# Designing an antibody Fv against a helix-turn-helix protein

The target is a helix-turn-helix domain-containing protein from Actinomycetes.

Target sequence: MATNSSGDISEAKFLTVAEVAAMMRVSKMTVYRLVHNGDLAAVRVGRSFRVREEDANDYIRKSFYNAG

Starting Fv, numbered sequentially along each chain: VH: QVQLQQSGPRLVRPSQTLSLTCAISGDSISSPFIFWSWIRQSPSRGLEWLGRTEPDDPGDNDYAVSVKSRITVNPDTSRNQFTLQLNSVTPEDTALYYCARESGLGKSYYFAFDYWGQGTLVTVSS VL: QSALTQPASVSGSPGQSITISCTGTSSDVGNLDGLSWYQQHPDKAPKVLLYEVSKRPSGVSSRFSGSKSGNTASLTISGLQAEDQADYHCSSDGSNDTLVFGGGTKLTVL

In silico complex, binder last:
Amino acid sequence: MATNSSGDISEAKFLTVAEVAAMMRVSKMTVYRLVHNGDLAAVRVGRSFRVREEDANDYIRKSFYNAG
Amino acid sequence: QVQLQQSGPRLVRPSQTLSLTCAISGDSISSPFIFWSWIRQSPSRGLEWLGRTEPDDPGDNDYAVSVKSRITVNPDTSRNQFTLQLNSVTPEDTALYYCARESGLGKSYYFAFDYWGQGTLVTVSS
Amino acid sequence: QSALTQPASVSGSPGQSITISCTGTSSDVGNLDGLSWYQQHPDKAPKVLLYEVSKRPSGVSSRFSGSKSGNTASLTISGLQAEDQADYHCSSDGSNDTLVFGGGTKLTVL
């Protein structure tokens, strides 16, 4: 949960698949494919997936390098 | 072995709601990276994908533009099934309706429909 | 009107190779990297033949192969057999997490 202003571990922000898709400007189905293949780390909460914001950012950085 | 068994009425009057059920055996509706879709087929339009379940938020399901204002797909985890509701039907909704499992086959970045229900021919007429 | 265009029919003789095309006619279908092919015999549900352009699921004969070039994907059936007579459908992602089927191609084996 990224709702606290303190610097502790409770500041970790988790994103939904739809939020990651918007952040990366791709479809939700693309995000599901990345998680399925292990290219993007996610945790499962019931039927849903959550992605750490930092892991989404790391994926974007790695994709930039691989595209270069 | 995964099997999809469809049920529901085969005749629906215009302006009513078409409702179909797809019962799943050999798999779970909650399986990760598995999406559950409804597809219909008619001589004039061929195969037409209608919509799929969204695991993250059922209110954010994906639907075809042509039916988006009238369609709902509902998972029922307790019965391991999912339903199609199509409101305000007209004779143009007469078609053979399929449920299908959308999954990532092997090491794929893309999903495909690997299991299909038996099909339900729904006629919309008075 | 589908954003994926297939010929309405194709025909071939046993032992020949035939190719069925599927062309994206709208920007909504993108680059076809996820294109799938389905075979449908009369009165039966479709069966997946290929996914991701050219990949075959377990149990699908190597006589079925796929490729793409530009905005056109192709299904090739080599060593045509009587049981290949069926309808063939392509499918690809559309815009906004939608999915599109082609209009279908009826293959007749003469």
């Amino acid at each position: 949960m990224a709702t606290n202003s303190s610097g502790d571990i409770s500041e970790a922000k988790f994103l939904t698949v739809a939020e990651v898709a918007a952040m990366m400007r791709v479809s939700k189905m693309t995000v599901y494919r990345l998680v399925h293949n292990g290219d993007l780390a996610a945790v499962r909460v019931g039927r849903s997936f959550r992605v750490r914001e930092e892991d989404a950012n790391d994926y974007i950085r790695k994709s930039f390098y691989n595209a270069g | 072995q995964v099997q999809l068994q469809q049920s529901g009425p085969r005749l629906v009057r215009p302006s009513q709601t078409l409702s179909l059920t797809c019962a799943i055996s050999g798999d779970s509706i909650s399986s990760p990276f598995i999406f559950w879709s409804w597809i219909r087929q008619s001589p004039s339009r061929g195969l037409e994908w209608l919509g799929r379940t969204e695991p993250d938020d059922p209110g954010d399901n994906d639907y075809a533009v042509s039916v988006k204002s009238r369609i709902t797909v509902n998972p029922d985890t307790s019965r391991n099934q999912f339903t199609l509701q199509l409101n305000s039907v007209t004779p143009e909704d007469t078609a053979l309706y399929y449920c299908a499992r959308e999954s990532g086959l092997g090491k794929s970045y893309y999903f495909a429909f690997d299991y299909w229900g038996q099909g339900t021919l729904v006629t919309v007429s008075s | 009107q589908s954003a994926l265009t297939q010929p309405a029919s194709v025909s071939g003789s046993p032992g020949q190779s035939i190719t069925i095309s599927c062309t994206g006619t709208s920007s909504d279908v993108g680059n076809l990297d996820g294109l799938s092919w389905y075979q449908q015999h009369p009165d039966k549900a479709p069966k997946v033949l290929l996914y991701e352009v050219s990949k075959r699921p377990s149990g699908v004969s190597s006589r079925f192969s796929g490729s793409k070039s530009g905005n056109t994907a192709s299904l090739t059936i080599s060593g045509l057999q009587a049981e290949d007579q069926a309808d063939y459908h392509c499918s690809s992602d559309g815009s906004n997490d939608t999915l599109v089927f082609g209009g279908g191609t009826k293959l007749t084996v003469l």

Every structure and outcome here is a computed prediction, untested by experiment.

## The VH loops and their VL neighbors

VH S31 grazes target R44, while VH F33 rests against target V35, H36 and F49. Would we expect a variant with VH S31P and F33H to bind less well? Yes, weaker binding is predicted, and the starting design remains the parent sequence. No reliable pose emerges to explain the drop.

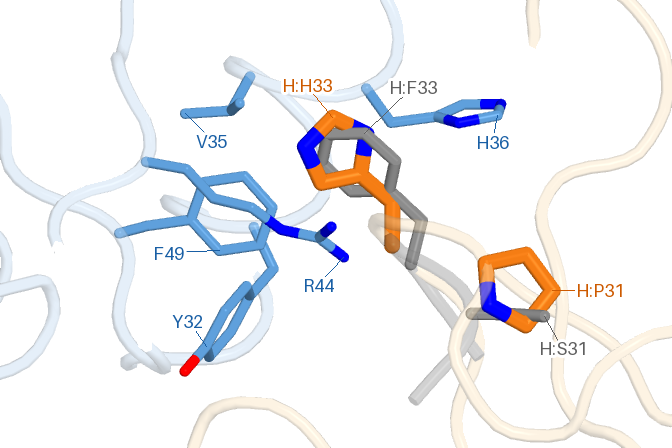
VH S31P and F33H beside target V35, H36, R44 and F49, with old side chains gray, new ones orange and target residues blue. Dashes in these pictures mark polar contacts in a single prediction; only those that persist from model to model count as bonds in the text.

VL D97 touches target S27 and K28 and hydrogen-bonds to the backbone of K28 and M29. Should VL D97P, paired with VH F33Y at the ring just discussed, enhance or reduce affinity? We expect a reduction, so neither stays. The pose is uncertain, but proline cannot make aspartate's side-chain hydrogen bonds, which may contribute.

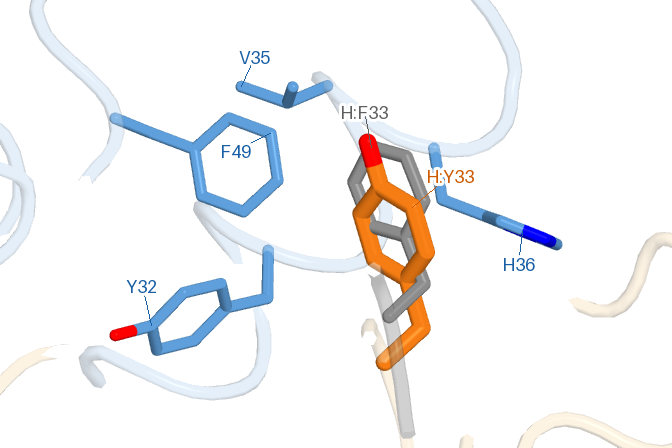
VH F33Y beside target Y32, V35, H36 and F49.

VH D56 hydrogen-bonds to target V17, S48 and F49 and pairs with R50; VH Y110 leans on target R33. Are VH D56N and Y110E harmful or helpful together? Harmful, the prediction says, and both are dropped. Without a dependable pose, the cause stays open.

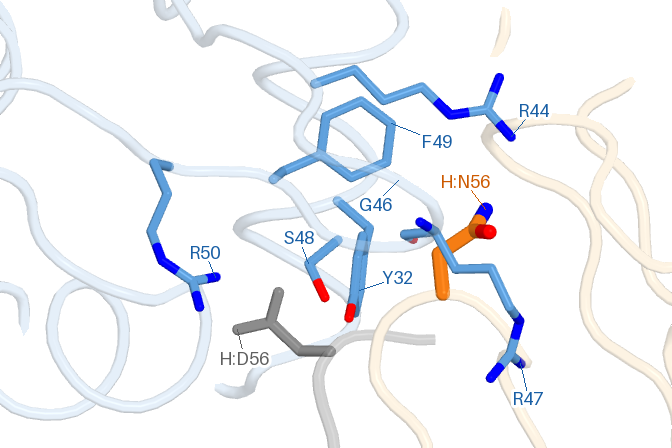
VH D56N, laid onto the parent's pose, near target S48, F49 and R50.

VH S30 touches target R47 and bonds through its backbone to R44. Does binding rise with VH S30D plus another swap of that aspartate, VH D56Q? No, predicted binding stays flat, and the parent sequence stands. VH D30 forms a salt bridge with target R47, while VH Q56 loses the bridge to target R50 and reaches Y32. Gains and losses may cancel.

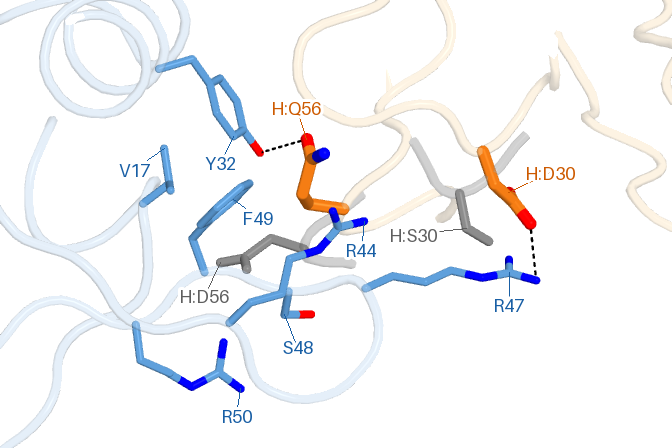
VH S30D and D56Q among target Y32, R44, R47 and R50.

VH P32 lies against target R44, next to VH F33 on its patch. Is weaker binding predicted for VH P32D and F33M? No, comparable binding is expected, and neither is kept. VH D32 pairs with target R44, and VH M33 covers target Y32, V35, H36 and F49, suggesting that a flexible nonpolar chain can stand in for the ring.

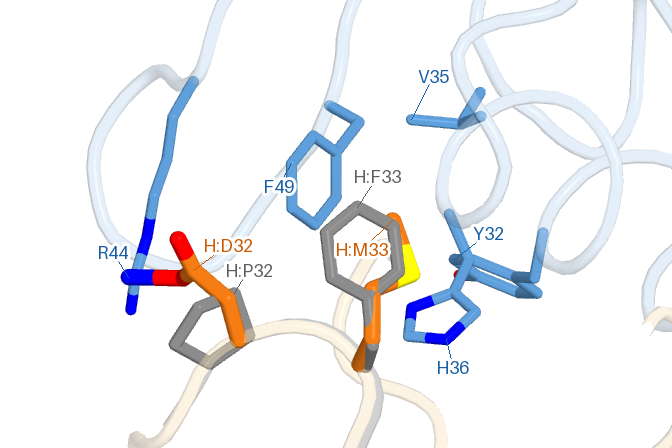
VH P32D and F33M near target V35, H36, R44 and F49.

VH D60 holds target K28 through a salt bridge and a backbone hydrogen bond. Is VH D60L, with VH P32L beside target R44, expected to enhance or reduce affinity? It is expected to do neither, so the parent sequence stays. VH L32 adds contact with target F49, and VH L60 keeps only the backbone bond, so this salt bridge may be dispensable.

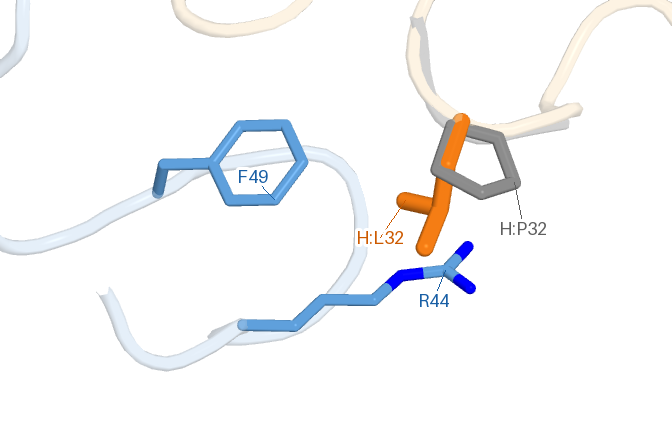
VH P32L beside target R44 and F49.

VL D93 forms a salt bridge with target R33. Does VL D93N help or harm when VH D60Y also replaces a partner of target K28? The pair is predicted to harm and is discarded. There is no trustworthy pose, though removing two acids that face basic residues could be costly.

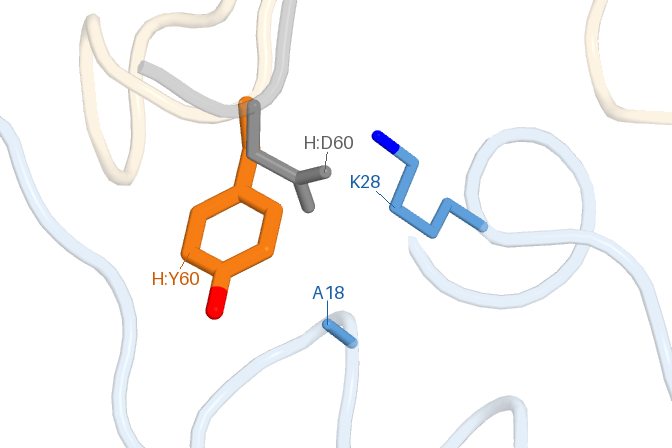
VH D60Y near target A18 and K28.

## Around the target's K28–R33 helix

VH E54 pairs with target K28 and both touches and hydrogen-bonds to Y32. Does binding rise after VH E54F? Yes, predicted binding rises, and this variant becomes the parent sequence. The ring lies against target K28, M29 and Y32, while VH D56 settles against target Y32 and F49. Nonpolar coverage here seems worth more than the lost polar bonds.

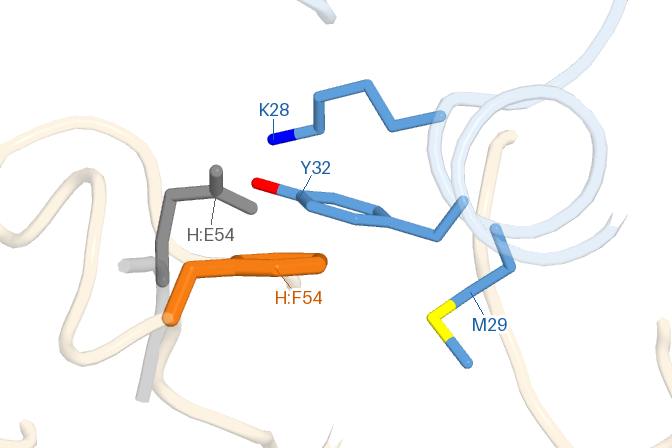
VH E54F beside target K28, M29 and Y32.

Is weaker binding expected from VL D93W, which removes the acid facing target R33? No, similar binding is expected, and the swap is set aside. Tryptophan covers target M29 and R33, perhaps repaying the lost salt bridge, while the bonds around target K28 rearrange.

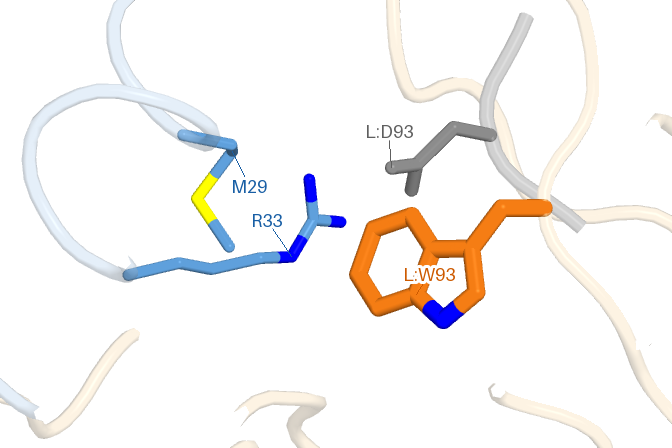
VL D93W beside target M29 and R33.

The backbone of VH P55 bonds to target R47, and VH D60 still holds target K28. Should VH P55E with D60W enhance or reduce affinity? A reduction is expected, so we keep the parent sequence. VH E55 retains its backbone bond, but VH W60 leaves target K28 for A18. Losing both links to that lysine may matter, though neither swap is tested alone.

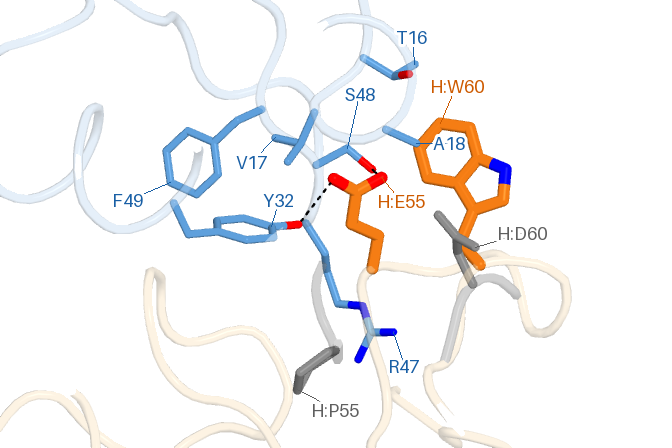
VH P55E and D60W near target A18, Y32 and R47.

## The VH loops facing target Y32 and F49

VH D56 now touches target Y32 and F49 and hydrogen-bonds to Y32 and S48; VH G106 has no lasting contact. Are VH D56Q and G106S harmful or helpful? Neither, by prediction, and they are not carried forward. Glutamine keeps only its backbone bond to target S48, and serine finds no steady partner. VH D57 takes over the bond to target Y32, possibly compensating.

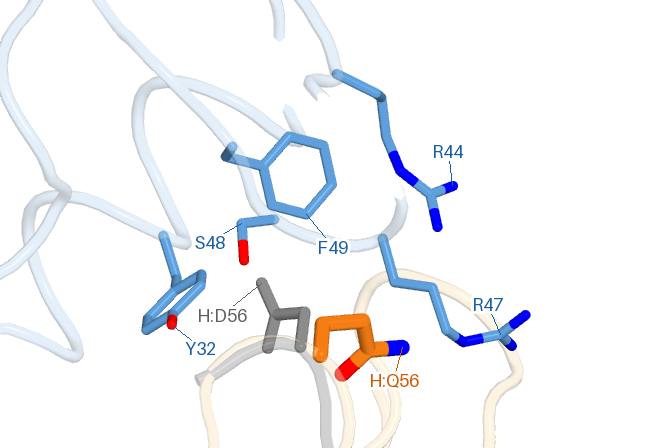
VH D56Q near target Y32, S48 and F49.

Return to VH P55 at target R47 and VH D60 at target K28. Does binding rise with VH P55Q and D60T? No, modelled binding is level, leaving the parent sequence in place. VH Q55 only brushes the target, while VH T60 touches target K28 and keeps the backbone bond. That bond may matter more than the charge.

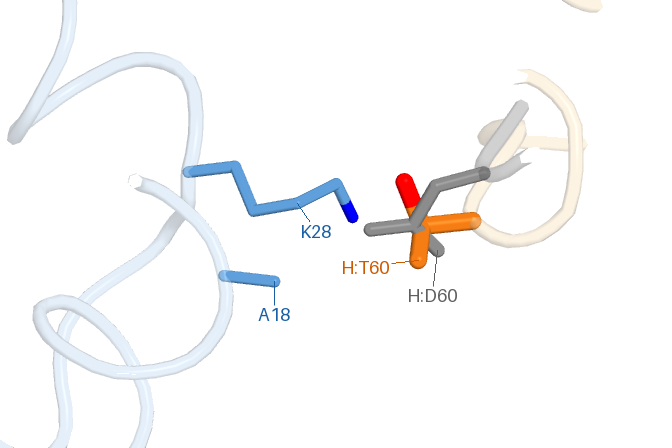
VH D60T near target A18 and K28.

VH F35 sits against target M29 and Y32, and VH Y110 against target R33. Is weaker binding expected from VH F35K with Y110F? Yes, far weaker binding is predicted, and both are rejected. No reliable pose results. Burying a charge against methionine and tyrosine is a plausible cause, but the lost VH Y110 hydroxyl could also count.

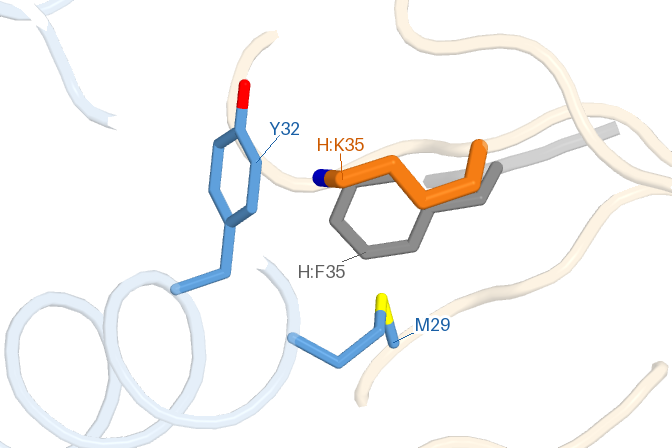
VH F35K beside target M29 and Y32.

VH F111 contacts target M29, R33 and H36, while VH D56 still faces target Y32, S48 and F49. Should VH D56F with F111Y enhance or reduce affinity? We expect enhancement, and both enter the parent sequence. VH F56 lies on target Y32 and F49, with a backbone bond to R44, and VH D57 hydrogen-bonds to both of those aromatic residues. Meanwhile, VH Y111 lets go of target H36, and VH F54 of target K28 and M29. A ring for packing beside an acid for bonding may explain the gain, although neither swap is isolated.

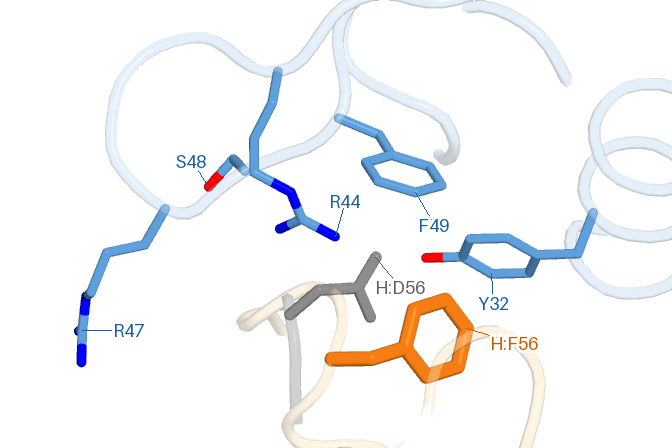
VH D56F among target Y32, R44 and F49.

## CDR-H3 and CDR-L3 at target R33

VH Y109 makes only glancing contact with target R33. Is VH Y109F harmful or helpful? Neither, according to the prediction, so tyrosine stays. Phenylalanine meets target R33 and L34 and bonds through its backbone to R33; these added contacts do not explain the flat result.

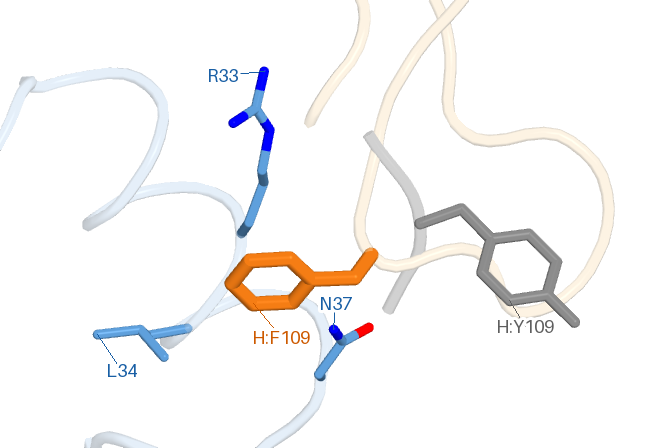
VH Y109F near target R33, L34 and N37.

VH Y111 rests on target M29 and R33, and VL D93 pairs with that same arginine. Does binding rise after VH Y111V and VL D93E? Yes, computed binding rises, and both are kept. Valine touches only target M29, and glutamate preserves the salt bridge. The VH K107 backbone now bonds to target N37, and VH Y109 reaches target H36. The smaller side chain, the longer acid or both may let CDR-H3 settle along the helix.

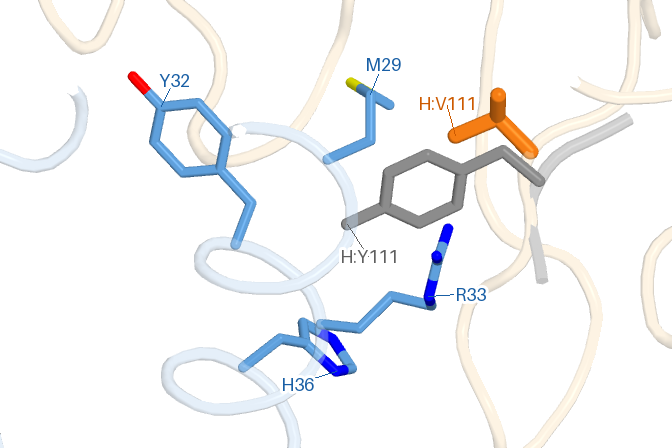
VH Y111V near target M29, R33 and H36.

## The whole interface

The best design carries VH E54F, D56F and F111V with VL D93E. It is predicted to bind far better than the start, with a confidently modelled interface.

Final sequence: VH: QVQLQQSGPRLVRPSQTLSLTCAISGDSISSPFIFWSWIRQSPSRGLEWLGRTFPFDPGDNDYAVSVKSRITVNPDTSRNQFTLQLNSVTPEDTALYYCARESGLGKSYYVAFDYWGQGTLVTVSS VL: QSALTQPASVSGSPGQSITISCTGTSSDVGNLDGLSWYQQHPDKAPKVLLYEVSKRPSGVSSRFSGSKSGNTASLTISGLQAEDQADYHCSSEGSNDTLVFGGGTKLTVL

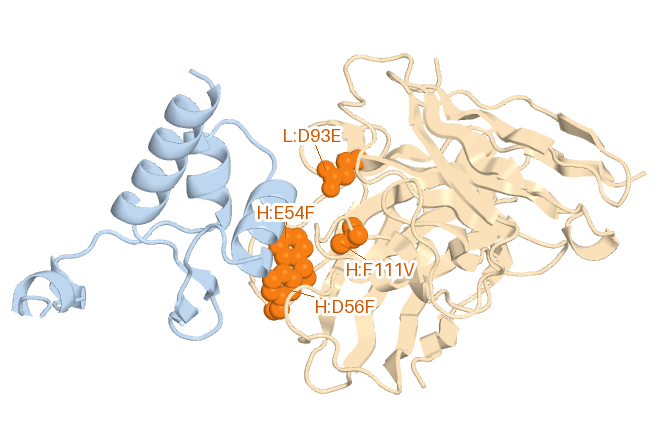
The final complex, with the target pale blue, the binder pale orange and side chains that differ from the start as orange spheres.

What, then, does this target want? The predictions favor nonpolar cover over target M29, Y32 and F49, supplied by phenylalanines at VH 33, 35, 54 and 56. Valine suffices at VH 111, at least alongside VL E93.

Around that core they favor acids: VL E93 for target R33, VH D62 for target K28, VH D57 for target Y32 and the F49 backbone, and VL D97 for the target backbone at K28 and M29. VH Y110 supplies a ring against target R33, and VH 60 seems to tolerate side chains that preserve its backbone bond to target K28.

The cautions all come from paired swaps, so they are less certain. The predictions argue against a charge at VH 35, more polar rings at VH 33, bulky aromatics at VH 60, proline at VL 97 and replacing VH Y110.